# A minibinder against a bacterial HEAT repeat protein

The surface covered by the binder is largely helical, with aromatic and aliphatic patches set among acidic side chains and bordered by loops. It belongs to a bacterial HEAT repeat domain-containing protein, and the binder is a 76-residue miniprotein.

Target sequence: MQIFQSEAELLQALDKHDALVRRCVDGTIGFWEFCEEYADFYAFHALDGHESDEEERALLEKHDSRIEPHRVISYEILGKVCSDEDARRKIYREAGRFGSARAVELLSRVDFGP

Starting binder: MSKERILNYLRLRLLMSKSSASEKFEEKSPPFLDDDNVTAEEILNAFREAIEGLDEDDKEKLLEKAEKFLKFAFGR

Predicted structure:
């Protein structure tokens, strides 16, 4: 399966989602608004290649340094964020969960490389 | 697509609704991780149960996204 029909389409998606992260980090949009705009990228785009054919996997591998920050965001931030109410509860904190304020801080620390 | 990724997307969509629905859905999710034969309909039913208390506009929007995603995730 191919989610991106071309290299240009992949780069365009990366540019868009790089910009969404920056807007959230600089406070232009709130974290939950960021999630609304970003969540489908996390879900539908086969950034790890599991749903991709051989041609698309090669394309993703070619651009791995641009994609890796978004894998980190998806798995380590969005996969672990919880409501701000739940983040105040010990059981969620002990499970490694966090609310929106910590999530934004973690976004600001993601290494986008050169 | 991994079941963890499927369940995490649905959970995230519920978090954005600012209700307890995400917690309710997450309470139902662990058996799905252990079941290699889980179906899209079983996950969708758990999602429907989680959102039962929301108003109709929120439920409709959330169900539309969940159905679209589950069709994609379970493919073909």
């Amino acid at each position: 399966m191919q989610i991106f029909q071309s290299e240009a389409e992949l780069l365009q998606a990366l540019d868009k989602h790089d910009a969404l992260v920056r807007r959230c980090v600089d406070g232009t949009i709130g974290f939950w608004e960021f999630c609304e705009e970003y969540a489908d990228f996390y879900a539908f785009h086969a950034l790890d290649g599991h749903e991709s054919d051989e041609e698309e996997r090669a394309l993703l591998e070619k651009h791995d340094s641009r994609i890796e920050p978004h894998r980190v965001i998806s798995y380590e931030i969005l996969g672990k964020v919880c409501s701000d109410e739940d983040a105040r509860r010990k059981i969620y904190r002990e499970a490694g969960r966090f609310g929106s304020a910590r999530a934004v801080e973690l976004l600001s620390r993601v290494d986008f490389g050169p | 697509m991994s079941k963890e990724r499927i369940l995490n997307y649905l959970r995230l969509r519920l978090l954005m609704s600012k209700s307890s629905a995400s917690e309710k859905f997450e309470e139902k999710s662990p058996p799905f991780l252990d079941d290699d034969n889980v179906t899209a309909e079983e996950i969708l039913n758990a999602f429907r149960e989680a959102i039962e208390g929301l108003d109709e506009d929120d439920k409709e929007k959330l169900l539309e996204k969940a159905e679209k995603f589950l069709k994609f995730a379970f493919g073909r």

All structures and effects here come from computation, not from experiment. Each variant is built on and compared with the template, the best design so far. Substitutions are always in the binder.

## Around the target's Phe44 and acidic residues

Arg13 forms salt bridges with target Glu36 and Asp40, and Phe69 rests on target Ala43 and Phe44. What does Arg13Glu/Phe69Asp do? The variant is expected to be a weaker binder. Glu13 finds no steady partner, and Asp69 keeps only Phe44. Acids probably suit neither an acidic patch nor a nonpolar one.

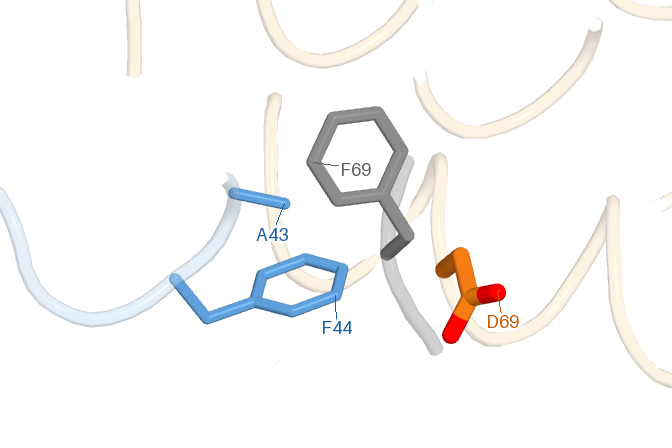
Phe69Asp beside target Ala43 and Phe44, with the old side chain gray, the new one orange and target residues blue. Only one of the repeated predictions is pictured each time, with dashes for its possible hydrogen bonds; the text counts only contacts that most of the models share.

What about Met1Pro/Phe69Ile, where binder Met1 packs on target Glu51 and makes a backbone hydrogen bond to it? A stronger binder is expected, and this becomes the template. Ile69 keeps both nonpolar contacts. Pro1 only grazes the target, but Ser2, Glu4 and Arg5 gain packing on target His50, Tyr75 and Ala43, respectively, suggesting a better-seated N-terminus.

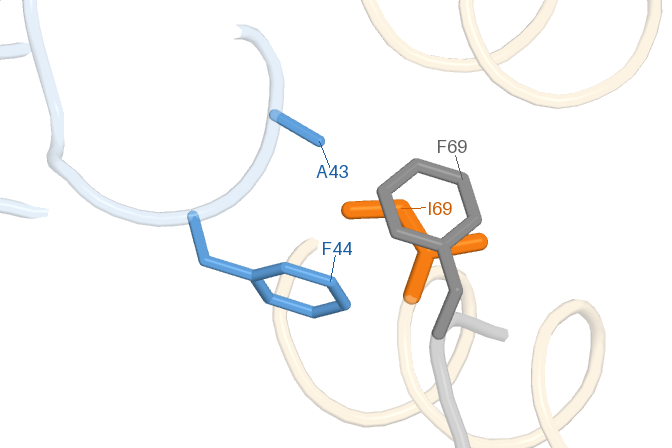
Phe69Ile beside target Ala43 and Phe44.

Arg5 bridges to target Asp48 and Glu51 and hydrogen-bonds to the target's Ala43 backbone, while Lys68 lies on target Phe44. How does Arg5Ser/Lys68Val fare? It is expected to bind about equally well, so the template stays. Val68 still touches Phe44, and new hydrogen bonds, from Ser5 to target Tyr75 and Ser2's backbone to Asp48, may offset the lost bridges.

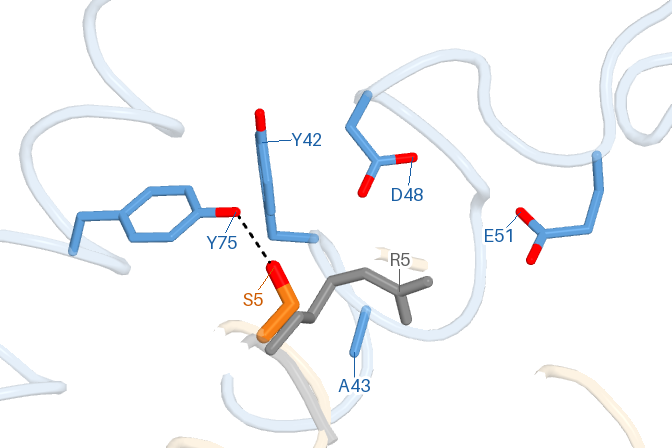
Arg5Ser among target Ala43, Asp48, Glu51 and Tyr75.

## Toward the target's Trp32 and Tyr92

Leu15 nestles against target Trp32, Val81, Cys82 and Ser83, and Glu26 pairs with target Arg97. What follows from Leu15Ala/Glu26Lys/Lys68Met, which also alters the Phe44 contact? The expectation is a weaker binder. Ala15 misses Val81, Lys26 switches to target Asp86, and Met68 stays on Phe44. Poorer filling at position 15 may contribute.

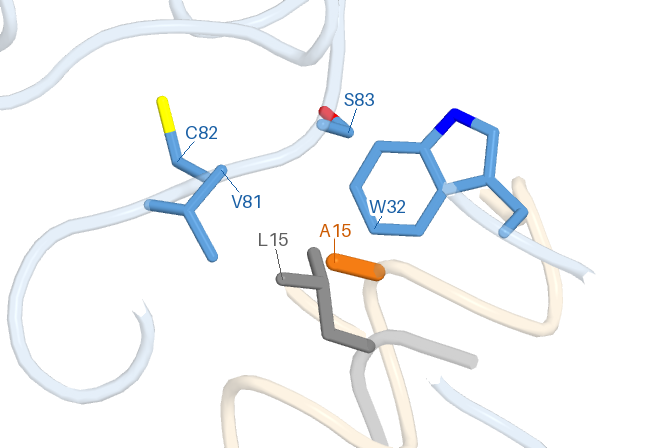
Leu15Ala against target Trp32, Val81, Cys82 and Ser83.

Glu23 sits near the like-charged target Asp86, and Lys71 has no steady target contact. How does Glu23Asn/Lys71Asp compare? It is expected to be a stronger binder and is carried forward. Asn23 hydrogen-bonds to target Asp86 and Tyr92 and packs on the latter, plausibly turning repulsion into attraction. Asp71 has no partner, though an indirect effect is possible.

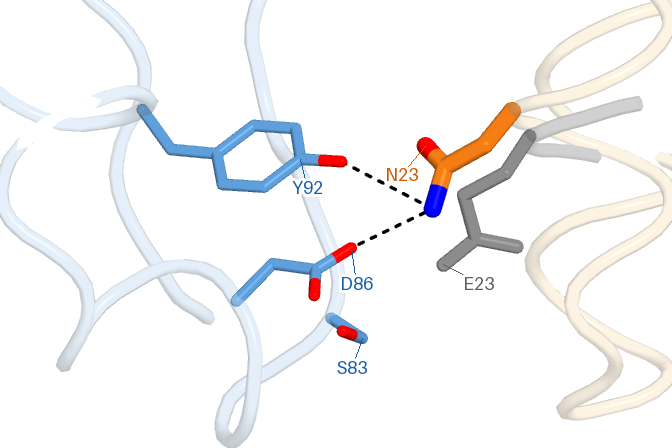
Glu23Asn near target Asp86 and Tyr92.

What if Arg13Tyr/Asn23Glu/Ile69Phe replaces the arginine bridging target Glu36 and Asp40 and restores the original residues facing target Asp86 and Phe44? A far weaker binder is expected. Tyr13 makes no lasting contact, Glu23 again crowds Asp86, and Phe69 packs as before. Lost bridges and renewed repulsion probably add up.

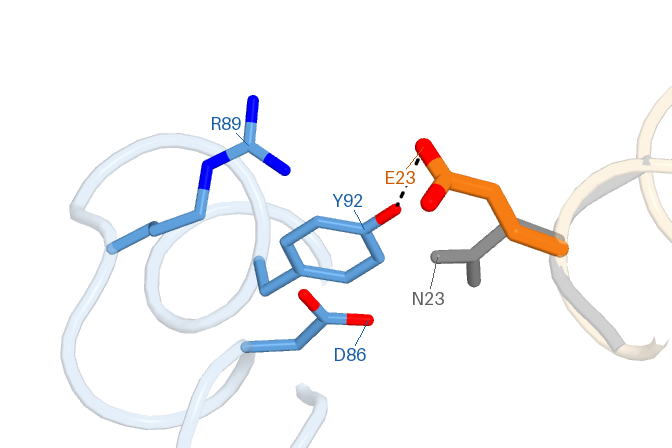
Asn23Glu near target Asp86, Arg89 and Tyr92.

## Along the binder's N-terminus and first helix

Arg5 pairs with target Asp48 and Glu51, and Glu26 with target Arg97. What is the effect of Arg5Glu/Glu26Ala? This variant is expected to be a weaker binder. Glu5 reaches target Tyr42 and Tyr75 but sits close to Asp48, and Ala26 has no partner. Since the serine variant held level, repulsion or the lost Arg97 bridge may matter more than losing Arg5.

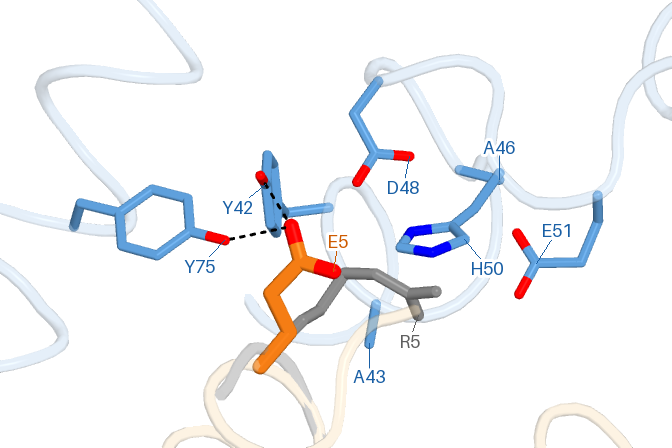
Arg5Glu among target Tyr42, Asp48, Glu51 and Tyr75.

Arg11 hydrogen-bonds to the backbone of target Leu78, Gly79 and Val81, despite lying near target Arg97, and Ala73 brushes target Glu51. Where does Arg11Gln/Ala73Ile lead? It is expected to be a much weaker binder. No reliable bound arrangement emerges, so new contacts cannot be read. Glutamine may fail to replace arginine's several hydrogen bonds, or isoleucine may be too bulky.

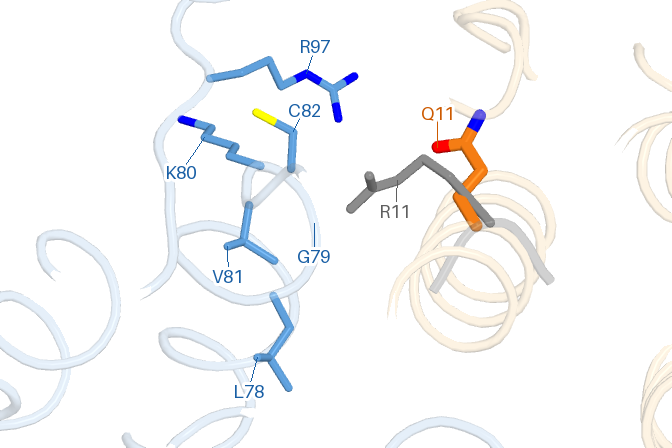
Arg11Gln near target Leu78, Gly79, Val81 and Arg97.

Ser2 leans on target His50, while Pro30 has no steady target contact. What comes of Ser2Asn/Pro30Ala? The result is expected to be a stronger binder and takes over as template. Asn2 keeps His50 and adds hydrogen bonds to target Asp48 and Tyr75, a likely source of the gain. Ala30 makes no steady contact but could influence the fold.

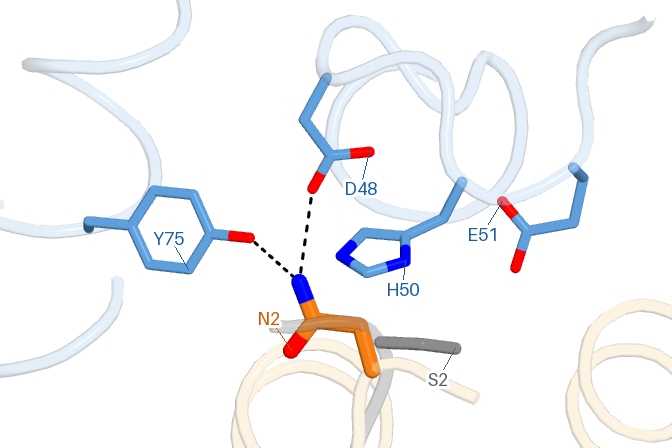
Ser2Asn beside target Asp48, His50 and Tyr75.

How about Arg11Met/Met16Tyr, changing the arginine on the target's backbone and a methionine touching target Cys35? A much weaker binder is expected. Met11 loses steady contact, Tyr16 shifts to target Trp32 and Glu36, and Asn2's hydrogen bonds disappear. As with glutamine, the missing guanidinium group is a likely cause, although neither variant isolates it.

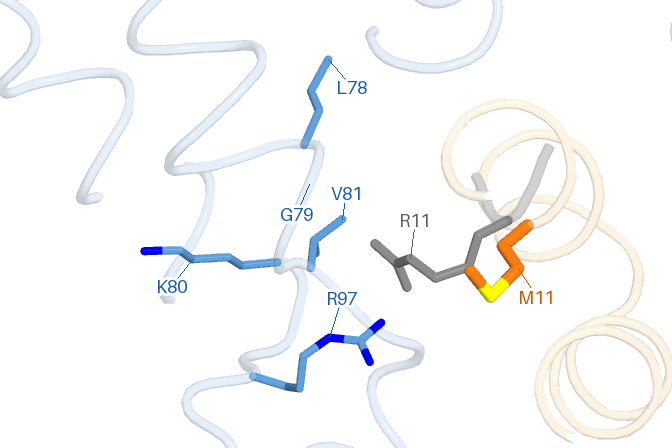
Arg11Met near target Leu78, Gly79, Val81 and Arg97.

Asn8 packs on and hydrogen-bonds to target Tyr42, and Leu15 lies between target Trp32 and Val81. What does Asn8Asp/Leu15Phe bring? It is expected to be a far weaker binder. Asp8 scarcely reaches Tyr42, Phe15 misses Val81, and Asn2 and Asn23 each lose a hydrogen bond. With alanine also missing Val81, shape seems more important than bulk at position 15.

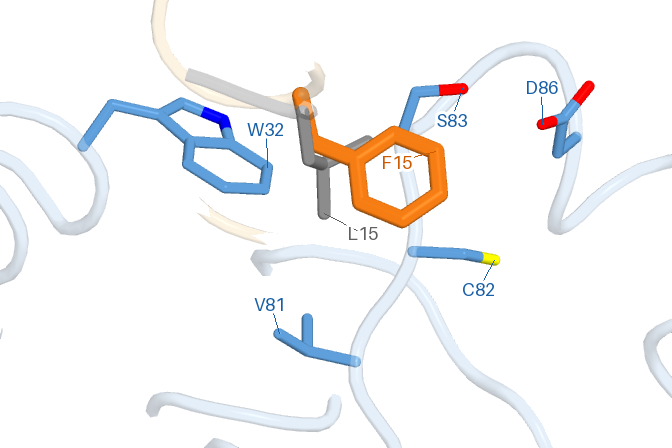
Leu15Phe against target Trp32, Val81, Cys82 and Ser83.

Met16 touches target Cys35, and Glu26 pairs with target Arg97. What happens when Met16Val/Glu26Asp shortens both? The expected result is a weaker binder. Asp26 keeps the bridge, but Val16 trades Cys35 for target Glu36, and Asn8 leaves Tyr42. Packing grows elsewhere, so the contacts explain this only partly.

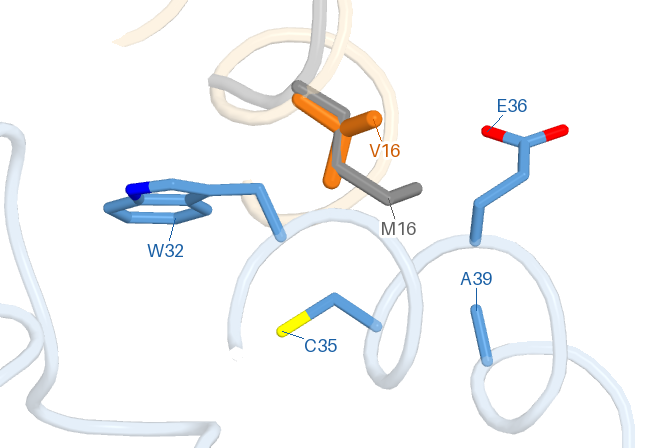
Met16Val near target Trp32, Cys35 and Glu36.

## The aromatic patch at the target's Tyr42 and Phe44

Ser17 and Ala50 have no steady target contacts, whereas Lys68 lies on target Phe44. How does Ser17Val/Ala50Ser/Lys68Glu perform? It is expected to be a stronger binder, and all three substitutions are kept. Only Glu68 touches the target, still at Phe44. Arg11 loses its bond to target Gly79, and Lys65 gains a bridge to target Asp40. That bridge may help, but it also appeared in two variants expected to be weaker.

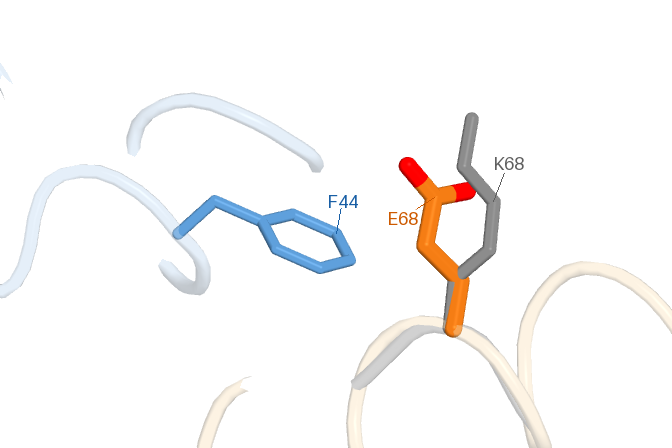
Lys68Glu beside target Phe44.

Pro1 grazes target His50, Leu12 packs on target Leu78, and Phe72 covers target Met1, Ile3, Phe44 and Glu51. What does Pro1Val/Leu12Ala/Phe72Tyr do? A far weaker binder is expected. Val1 changes little, and Tyr72 keeps its packing and adds a hydrogen bond to the Phe44 backbone. Ala12 loses Leu78, making a gap there the likeliest explanation.

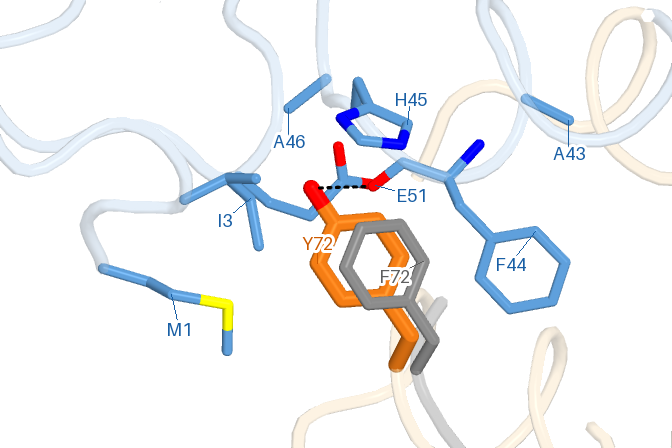
Phe72Tyr among target Met1, Ile3, Phe44 and Glu51.

Glu4 rests on target Tyr75. Tyr9 spans target Ala39, Tyr42, Ala43 and Phe44 and hydrogen-bonds to target Asp40. How does Glu4Gln/Tyr9Ile fare? It is expected to be a weaker binder. Gln4 loses steady contact, and Ile9 keeps only Tyr42 and Ala43, probably for want of tyrosine's broad ring and hydroxyl.

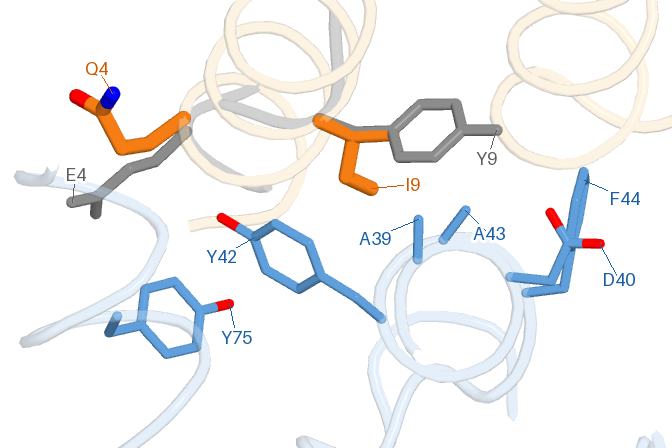
Tyr9Ile and Glu4Gln near target Asp40, Tyr42, Ala43, Phe44 and Tyr75.

With Pro1 skimming target His50 and Glu68 on target Phe44, what follows from Pro1Arg/Glu68Val? The variant is expected to be a weaker binder. Both new residues touch what the old ones did, but Lys65's bridge to target Asp40 is lost. Glu68 may help position that lysine, though Arg1 could also be responsible.

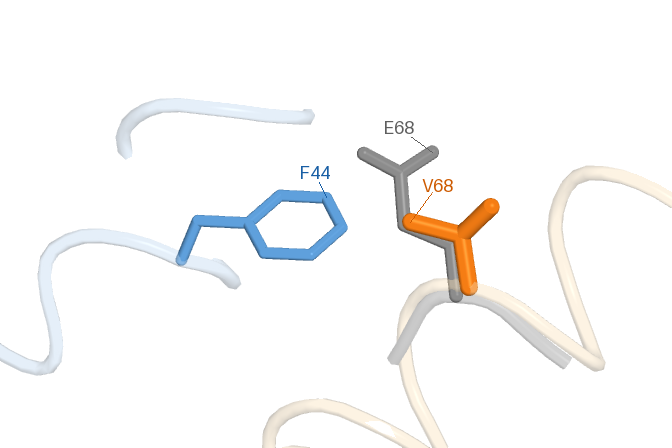
Glu68Val beside target Phe44.

What about Tyr9Met/Met16Asn, replacing the ring bonded to target Asp40 and the methionine on target Cys35 and Glu36? A much weaker binder is expected. Met9 packs on target Asp40, Ala43 and Phe44 without the hydrogen bond, and Asn16 hardly reaches the target. Arg5 and Ile69 each lose an Ala43 contact, suggesting a wider loosening.

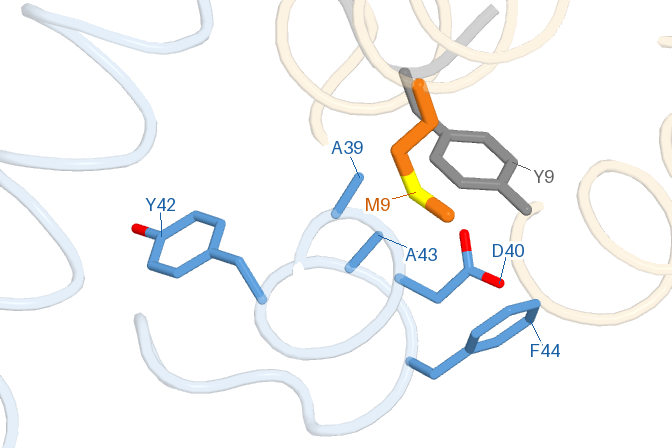
Tyr9Met among target Ala39, Asp40, Tyr42, Ala43 and Phe44.

## The resulting interface

The best design is the template made by Ser17Val/Ala50Ser/Lys68Glu, which also carries Met1Pro/Phe69Ile, Glu23Asn/Lys71Asp and Ser2Asn/Pro30Ala. Its interface is confidently modelled, and it is expected to be a far stronger binder than the starting design.

Best design: PNKERILNYLRLRLLMVKSSASNKFEEKSAPFLDDDNVTAEEILNAFRESIEGLDEDDKEKLLEKAEEILDFAFGR

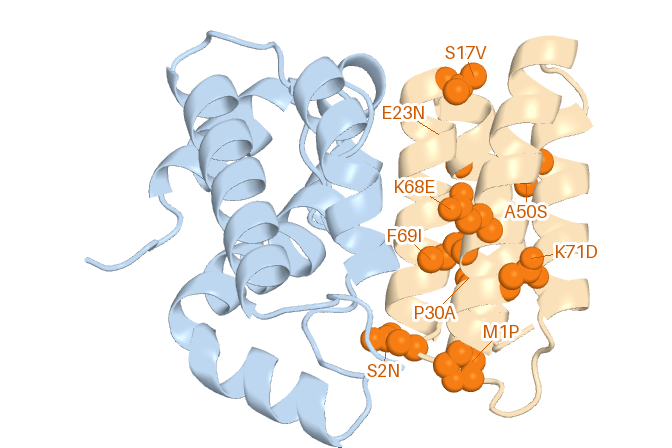
The whole final complex, with the target pale blue, the binder pale orange and side chains that differ from the start as orange spheres.

Because substitutions came in groups, single-position preferences are inferences. The predictions favor keeping the core of the binder's first helix: tyrosine at 9 across target Ala39 to Phe44, leucines at 12 and 15 against target Leu78 and Val81, and methionine at 16 on target Cys35. They favor arginine at 11 for the target's exposed backbone and at 13 for its Glu36 and Asp40.

Around this core, they favor asparagines at 2, 8 and 23, facing target Asp48, Tyr42 and Asp86, respectively, and glutamate at 26 opposite target Arg97. Target Phe44 suits nonpolar residues at 69 and 72 and accepts varied side chains at 68, with glutamate there in the best design. The predictions disfavor acids at 5, 13 and 23 beside the target's own acids, charge at 69, and shrinking or reshaping the first helix's packing residues.